# A minibinder on the surface of an actinomycete O-methyltransferase

The binder covers a patch of helices and loops on an O-methyltransferase from Actinomycetes. Charged side chains there lie among tyrosine, methionine, leucine and alanine, giving a surface that is partly polar and partly greasy. The binder has 64 residues, arranged as an N-terminal loop and two helices.

Target sequence: MNSSDDIERALRWPAEAPGIDLREAEQLALFRDLVPLFDGVPERRYKTNGMYGPADASLYQAMVRHLSPQRVVEVGSGYSTAKLLDTAEYLLPDLRVTCVEPYPDRLLALLKSGDKVDVTVCPVQDADMEIFTSLEDSDILFIDSTHVAKAGSDVVWLFLHVLPRLRKGVVVHVHDIFWPFEYPAQWHNEGRNWNEDYFLHAFLCNNSAWRIEVFSSWLWHRHSELVPSDLRAESPGSIWLRRC

Starting binder sequence: MSFSHMSPAERAEMRAFILDMLAEAQDELQDLRENSGGGSPEVRERMQILERFIRSARAELAQL

Predicted starting complex, target first:
């Protein structure tokens, strides 16, 4: 549990991300191209919810449409999978979806008859590495982790063992990453002890092997005028990275 | 599954998420029971998936 002194200290720090190239102009250009792609997909499986909200879901749909991947691997599953399948059913019928999910009952309940999803039932730390290393340019690795870097955790495995092995051009999404690589004050006050934001900041620091494509928390904080008005009150936490 | 590392706010969010999915699954299961009579293998399989999820969701809620 973070102390009140530590939280107050973090809140006094300037809103910046030393060692990270935000690629502001390139992010804005891409985001303008993504906004028209937020609409036009029937929601047959996805519904608005508190775990994977409509701003994150809309951005996921738009990125999938923009990238036109042949494969998506999701670590974790839920309403992100629902949004992905809604998008693919309409626009990408040949998309191959793999979910690495140790507790598949919820995922299976979200699927419709005939849905083609390869479900690997295990913790990601135990999954065949080829699931990840077979991803190619513009394919997606979608990560919704436990959000804590500690001994044996999924965060450590994904960032230190999986991401370094990915091919050039693979796109990685990480859920619940917030600008400026710090958690919202409300989450500290509620007693969350997540640290993935800090771990990712360190991972990206002076790291030319990865670039930011879209950082939704940064866009919503710094460029809310570009956000569709019906989503402007949301607080998304998606960061999209590309292996260079 | 253990929830011991979750904060009260995280547990509340998880509870709300599971309750919403549980309501959807219960509605679908009731519709299948009323409209299909458990006839085809595909309907029976879907009902089994929903029943398994409902059981696991209730077990999780008891721990949250």
């Amino acid at each position: 549990m973070n102390s009140s002194d530590d939280i107050e200290r973090a809140l006094r720090w300037p809103a910046e991300a030393p060692g990270i190239d935000l690629r502001e102009a390139e992010q804005l250009a891409l985001f303008r191209d993504l906004v028209p792609l937020f609409d036009g997909v029937p929601e047959r499986r996805y519904k608005t919810n508190g775990m994977y909200g409509p701003a994150d879901a809309s951005l996921y749909q738009a990125m999938v449409r923009h990238l036109s991947p042949q494969r998506v691997v999701e670590v974790g599953s839920g309403y992100s999978t629902a949004k992905l399948l809604d998008t693919a059913e309409y626009l990408l019928p040949d998309l191959r979806v793999t979910c690495v999910e140790p507790y598949p009952d919820r995922l299976l309940a979200l699927l419709k008859s005939g849905d083609k999803v390869d479900v690997t039932v295990c913790p990601v730390q135990d999954a065949d590495m080829e699931i990840f290393t077979s991803l190619e340019d513009s394919d997606i690795l979608f990560i919704d982790s436990t959000h804590v870097a500690k001994a044996g955790s999924d965060v450590v495995w994904l960032f230190l063992h999986v991401l370094p092995r990915l091919r050039k051009g693979v796109v990685v999404h990480v859920h619940d990453i917030f600008w400026p690589f710090e958690y919202p004050a409300q989450w500290h006050n509620e007693g969350r002890n997540w640290n993935e934001d800090y771990f990712l900041h360190a991972f990206l620091c002076n790291n030319s092997a990865w670039r930011i494509e879209v950082f939704s928390s940064w866009l919503w904080h710094r460029h809310s005028e570009l956000v569709p008005s019906d989503l402007r009150a949301e607080s998304p936490g998606s960061i999209w990275l590309r292996r260079c | 599954m253990s929830f011991s590392h979750m904060s009260p706010a995280e547990r509340a969010e998880m509870r709300a998420f599971i309750l919403d999915m549980l309501a959807e699954a219960q509605d679908e299961l009731q519709d299948l029971r009323e409209n299909s009579g458990g006839g085809s293998p595909e309907v029976r399989e879907r009902m089994q998936i929903l029943e398994r999820f409902i059981r696991s969701a209730r077990a999780e809620l008891a721990q949250l």

All structures and binding effects described here are computed by a structure prediction model, and none is measured at the bench. Each step makes substitutions in the parent sequence, meaning the best binder so far, and is judged against it.

## The N-terminal loop and the two helical faces

Step 1. Does p.Ser2Asp impair binding to the target?

Result: No, predicted binding improves greatly, and the substitution is carried forward. Neither serine nor aspartate at this loop position makes a steady target contact. Elsewhere, binder Met14 comes to rest against target Met51, but the contacts do not explain how the substitution produces so large a gain.

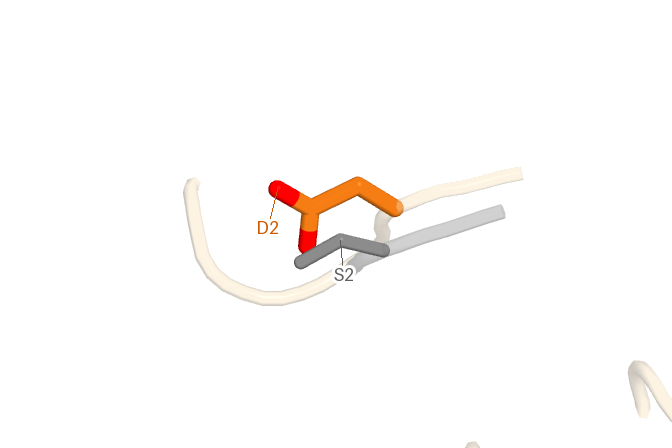
The site of p.Ser2Asp, with the old side chain gray and the new one orange; target residues, blue in close-ups, are too distant to appear. Here and below, any dashes link polar atoms that lie close in one sampled model; only those that persist from model to model count as bonds in the text.

Step 2. What is the call on p.Ile18Leu + p.Arg52Pro: keep, cut, or indifferent?

Result: Cut; modelled binding worsens sharply. In helix 1, Leu18 leans on target Arg106, which isoleucine only grazes. In helix 2, Pro52 gives up most of arginine's contact with target Asp105, and binder Met14 and Ser56 also lose packing. Proline may distort the helix, although neither substitution is tested alone.

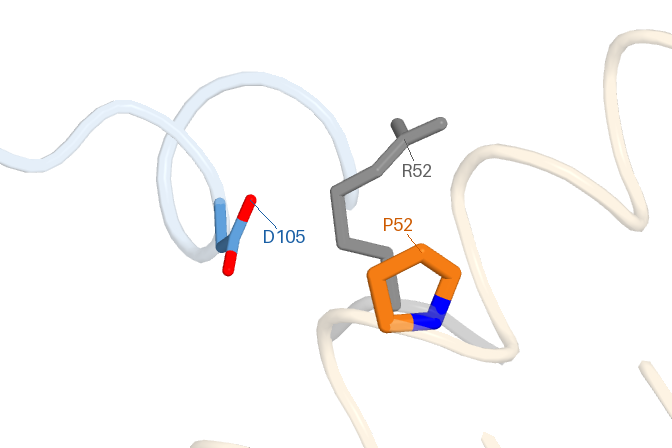
The p.Arg52Pro substitution beside target Asp105.

Step 3. Is it correct to say that p.Arg52Tyr outperforms the parent sequence?

Result: No; it is predicted to underperform by a wide margin. Binder Arg52 lies against target Asp105, whereas the tyrosine variant cannot be placed reliably. A flexible, positive side chain plausibly suits this acidic neighbour, and neither tyrosine nor proline supplies one.

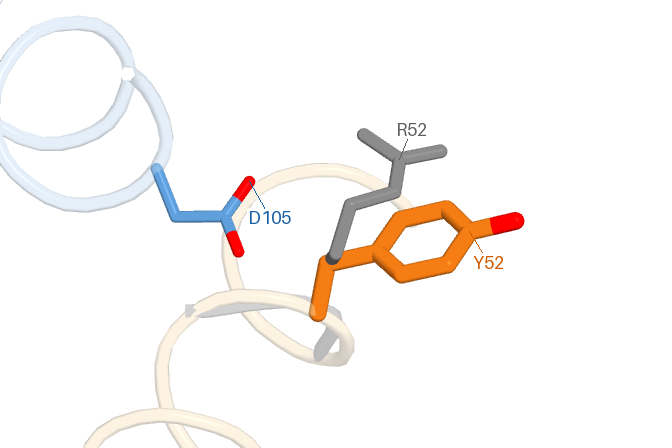
The p.Arg52Tyr variant laid onto the parent's pose, with target Asp105.

Step 4. Does p.Phe17Tyr + p.Ile49Asp impair binding?

Result: Yes, computed binding is severely impaired. In the parent sequence, Phe17 of helix 1 nestles among target Asn49, Met51, Tyr79 and Arg106, while Ile49 of helix 2 meets target Leu108. The variant has no dependable bound arrangement. Burying a hydroxyl or setting a charge against leucine could each be costly.

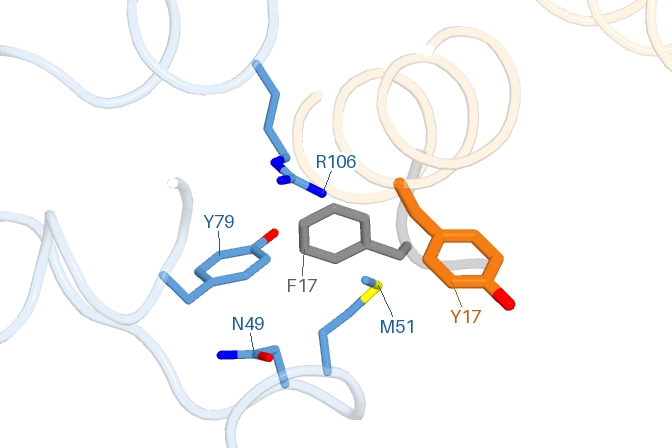
The p.Phe17Tyr substitution with target Asn49, Met51, Tyr79 and Arg106.

Step 5. Keep, cut, or indifferent: which fits p.Ala12Glu?

Result: Indifferent; predicted binding is about flat, so the parent sequence stands. Neither side chain at this helix 1 position engages the target steadily, which probably explains why the charge is tolerated. Binder Met1 loses its contact with target Tyr103 at no evident cost.

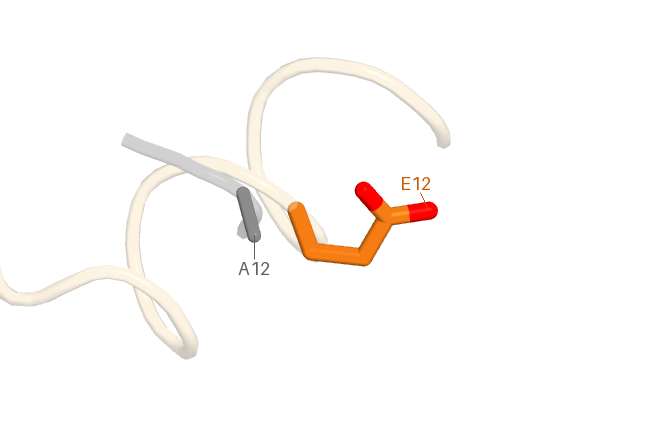
The site of p.Ala12Glu, with no target residue near enough to draw.

Step 6. Does the p.Asp20Glu + p.Phe53Ser variant outperform the parent sequence?

Result: No; it is expected to bind far less well. In helix 1, Asp20 forms a salt bridge with target Lys47, but the longer Glu20 merely brushes target Thr48. In helix 2, Phe53 spans target Asp105, Arg106 and Ala109, of which serine reaches only Asp105. Binder Met14 also leaves target Met51. Either substitution could be responsible, but conserving a charge evidently need not conserve its salt bridge.

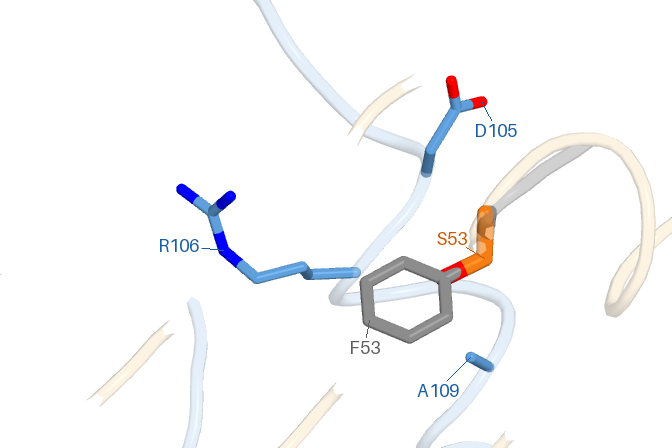
The p.Phe53Ser substitution with target Asp105, Arg106 and Ala109.

Step 7. Is binding impaired by p.Phe17His + p.Glu60Arg?

Result: Yes, the predicted loss is large. The parent's Phe17 packing and its salt bridge from Glu60 to target Arg106 give way to an uncertain placement. Histidine is smaller and more polar than phenylalanine, and an arginine near the end of helix 2 may repel target Arg106; their effects cannot be separated here.

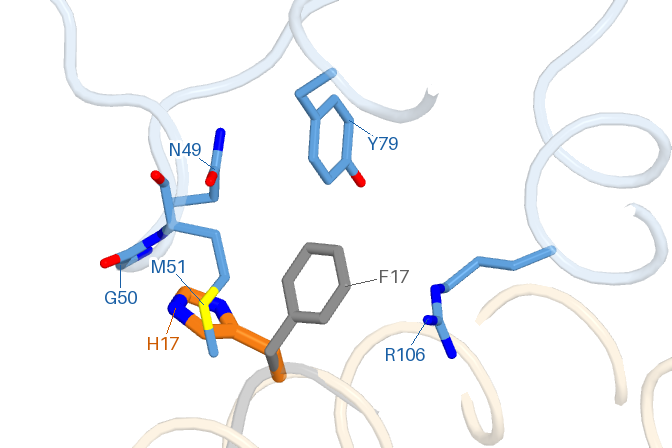
The p.Phe17His substitution overlaid on the parent's pose, with target Asn49, Gly50, Met51, Tyr79 and Arg106.

Step 8. What is the call on p.Met1Ser: keep, cut, or indifferent?

Result: Cut; modelled binding worsens. Met1, at the tip of the binder's loop, rests on target Tyr103, which the short serine scarcely reaches. Lost hydrophobic packing is a plausible but incomplete explanation, since the same contact disappears harmlessly in step 5.

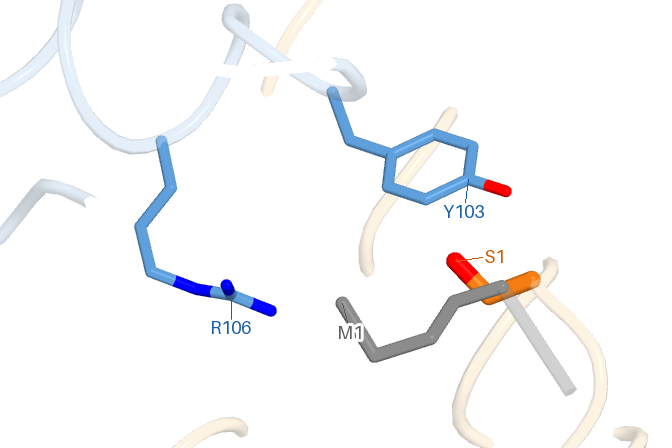
The p.Met1Ser substitution with target Tyr103 and Arg106.

## Around target Tyr79, Arg106 and Ala109

Step 9. Is it correct to say that p.Met21Glu + p.Glu24Asp outperforms the parent sequence?

Result: Yes; predicted binding is better, and both helix 1 substitutions are carried forward. Binder Met21 lies against target Tyr79, Arg106 and Leu110. Glutamate keeps the Tyr79 packing and adds a hydrogen bond to it and a salt bridge with Arg106. The shorter Asp24 retains the bridge to target Lys47.

The binder also shifts: its Met1 moves from target Tyr103 to Met51, Tyr79 and Arg106, while its Ala9 and Glu10 stop packing against target Glu190 and Arg192. The new polar contacts may drive the gain, but the credit belongs to the pair.

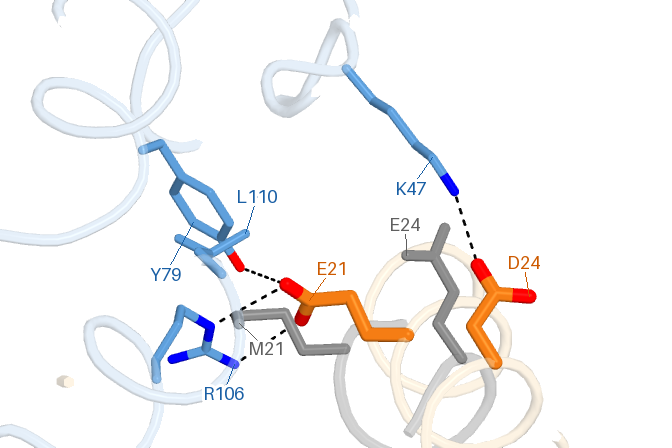
The p.Met21Glu + p.Glu24Asp pair with target Lys47, Tyr79, Arg106 and Leu110.

Step 10. Does p.Arg46Met + p.Phe53Ile impair binding?

Result: Yes, computed binding falls steeply. In helix 2 of the parent, Arg46 hydrogen-bonds to the backbone of target Leu108 and Ala109, and Phe53 covers the neighbouring surface. The variant finds no convincing fit. Methionine's side chain cannot donate those bonds, and branched isoleucine may be a poor stand-in for a flat ring.

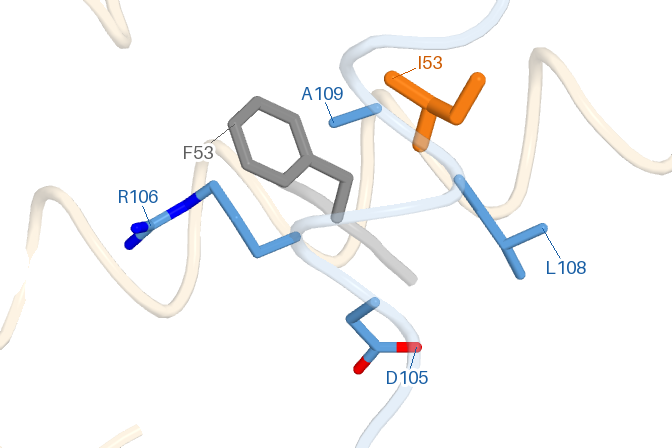
The p.Phe53Ile substitution with target Asp105, Arg106, Leu108 and Ala109.

Step 11. Keep, cut, or indifferent: which fits p.Glu21Leu + p.Arg46Met?

Result: Cut; predicted binding is much worse. Binder Leu21 touches target Arg106 and Leu110 but lacks glutamate's hydrogen bond and salt bridge. Binder Met46 trades arginine's backbone bonds for contact with target Ser113. The binder shifts, returning its Met1 to target Tyr103. Nonpolar packing seems not to repay the combined loss of polar anchors.

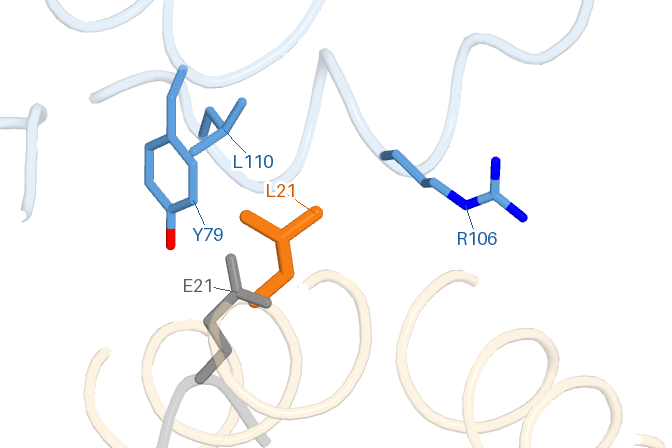
The p.Glu21Leu substitution with target Tyr79, Arg106 and Leu110.

Step 12. Does the p.Phe53Asp variant outperform the parent sequence?

Result: No; it falls far behind in the predictions. Phenylalanine covers target Asp105, Arg106 and Ala109, while the aspartate variant has no trustworthy placement. The likely costs are the missing ring and a negative charge near target Asp105, despite the adjacent arginine.

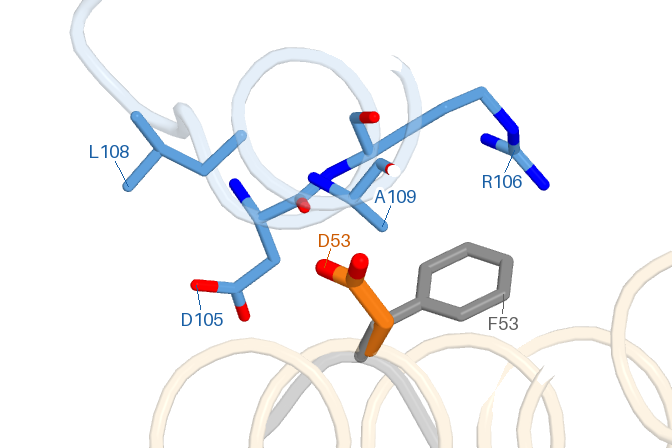
The p.Phe53Asp variant laid onto the parent's pose, with target Asp105, Arg106, Leu108 and Ala109.

Step 13. Is binding impaired by p.Phe53Gln?

Result: Yes, modelled binding is greatly impaired. Without the ring against target Asp105, Arg106 and Ala109, the binder's position is again uncertain. Glutamine is neutral, so repulsion cannot be the whole story at this site. A need for a broad, nonpolar ring fits serine, isoleucine, aspartate and glutamine alike.

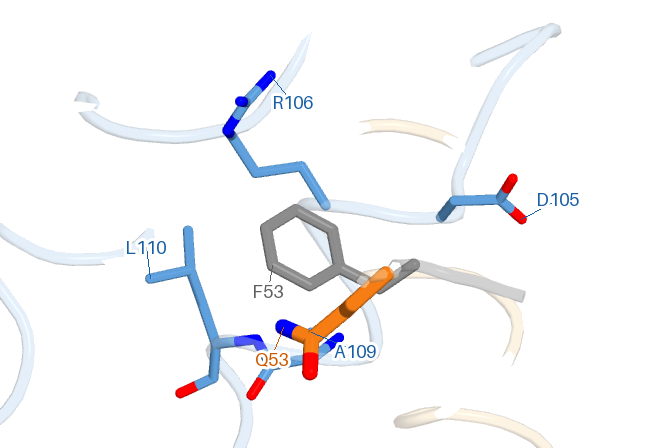
The p.Phe53Gln variant laid onto the parent's pose, with target Asp105, Arg106, Ala109 and Leu110.

## The rim near target Arg192 and the face of helix 1

Step 14. What is the call on p.His5Tyr + p.Ile18Arg: keep, cut, or indifferent?

Result: Cut; expected binding drops sharply. His5 in the binder's loop hydrogen-bonds to the backbone of target Glu190 and lies against Gly191 and Arg192; tyrosine keeps only the Arg192 contact. Binder Arg18 brings a positive charge against target Arg106, which isoleucine only skims, and binder Met1 loses its packing. Both the lost bond and the repulsion may contribute.

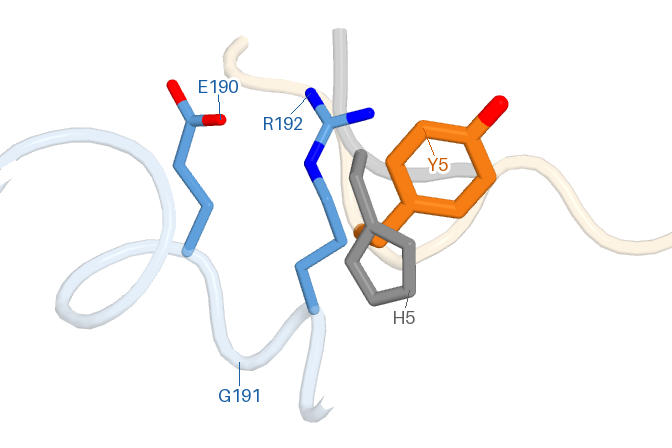
The p.His5Tyr substitution with target Glu190, Gly191 and Arg192.

Step 15. Is it correct to say that p.Phe17Gly outperforms the parent sequence?

Result: No; its predicted binding is far weaker. In this parent, Phe17 sits against target Lys47, Asn49 and Tyr79, whereas glycine makes only glancing contact with target Met51. The binder shifts and its Met1 and Met6 lose contacts, which a new salt bridge from Glu10 to target Arg192 does not offset. A preference for a nonpolar ring would also fit the tyrosine and histidine variants.

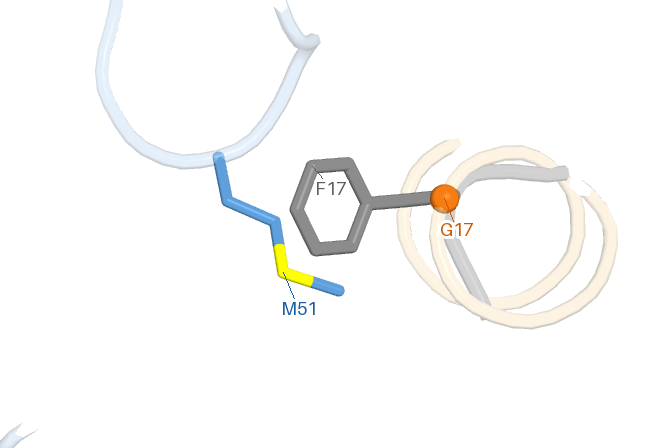
The site of p.Phe17Gly with target Met51, the parent binder laid onto the new pose.

Step 16. Does p.His5Tyr + p.Glu21Val impair binding?

Result: Yes, computed binding is heavily impaired. In the parent, His5 bonds to the backbone of target Glu190, and Glu21 to target Tyr79 and Arg106; the variant yields no reliable complex. Valine cannot make glutamate's polar contacts and suits helices less well. Tyrosine at position 5 is never tested alone, so its share is unknown.

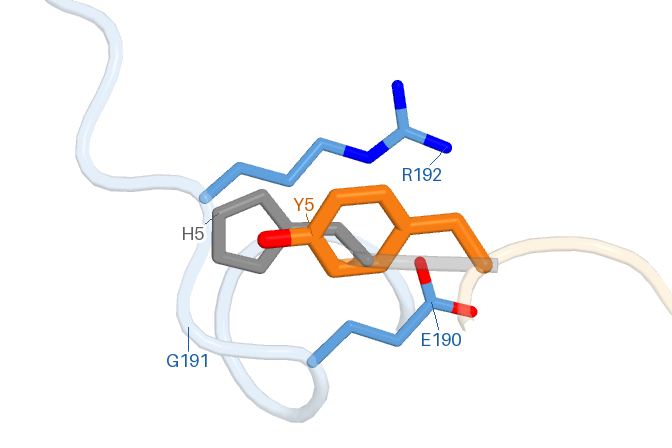
The p.His5Tyr site alongside target Glu190, Gly191 and Arg192.

## Polar contacts along the target's Arg106 helix

Step 17. Keep, cut, or indifferent: which fits p.Glu21Leu + p.Arg46Glu?

Result: Cut; predicted binding is far poorer. The variant's position on the target is unresolved. Leucine cannot reproduce the bonds to target Tyr79 and Arg106, and a carboxylate cannot replace arginine as a donor to the backbone of target Leu108 and Ala109. As in step 11, either loss may dominate.

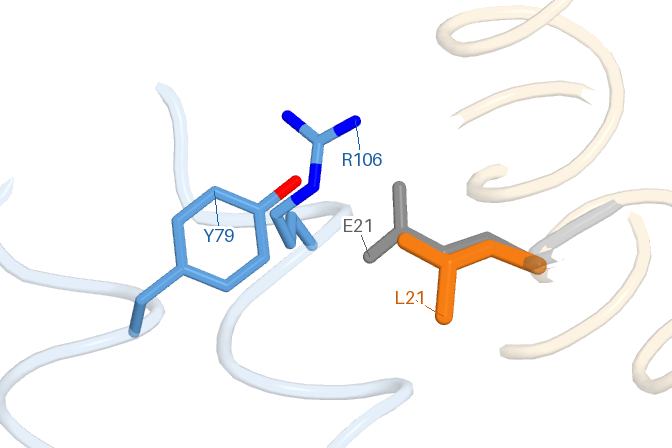
The p.Glu21Leu substitution overlaid on the parent's pose, with target Tyr79 and Arg106.

Step 18. Does the p.Glu60Gly variant outperform the parent sequence?

Result: No; it is modelled to bind much less well. Binder Glu60 forms a salt bridge with target Arg106, and with glycine no credible bound position emerges. Glycine may loosen the helix, but loss of the acid is an explanation that also fits the arginine in step 7.

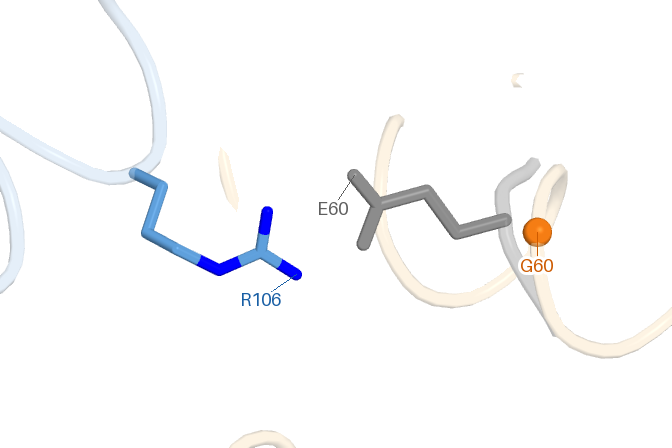
The p.Glu60Gly substitution beside target Arg106.

## The whole interface

The best design is the parent sequence from step 9, carrying p.Ser2Asp + p.Met21Glu + p.Glu24Asp. It is predicted to bind far better than the start, with a confidently modelled interface.

Final binder sequence: MDFSHMSPAERAEMRAFILDELADAQDELQDLRENSGGGSPEVRERMQILERFIRSARAELAQL

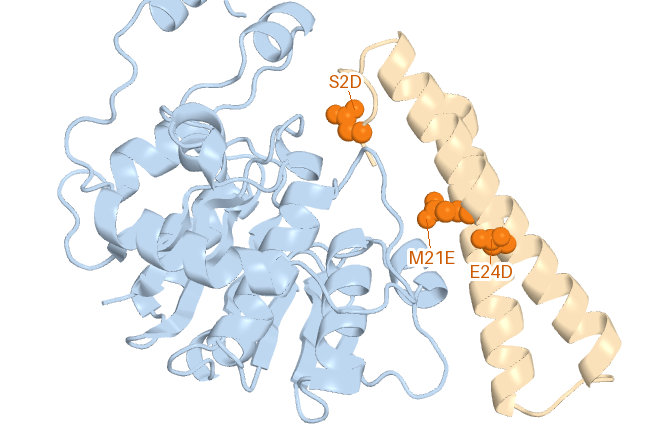
The final complex, with the target pale blue, the binder pale orange and side chains that differ from the start as orange spheres.

The predictions favor two nonpolar rings on the binder: Phe17 against target Lys47, Asn49 and Tyr79, and Phe53 across target Asp105, Arg106 and Ala109. Around them they favor acids facing the target's positive charges, with Glu21 and Glu60 at Arg106 and Asp24 at Lys47. Single substitutions support Phe17, Phe53 and Glu60, as well as the long, nonpolar Met1. They also support Asp2 and Arg52, although neither makes a steady contact in the final complex.

Support for binder Glu21 and Asp24, the hydrophobic Ile49, and the backbone-binding His5 and Arg46 comes from paired substitutions and is less specific. The predictions argue against shrinking either ring or making it polar, placing positive charge beside target Arg106, exchanging polar anchors for greasy side chains, and putting proline or glycine into the contacting helices.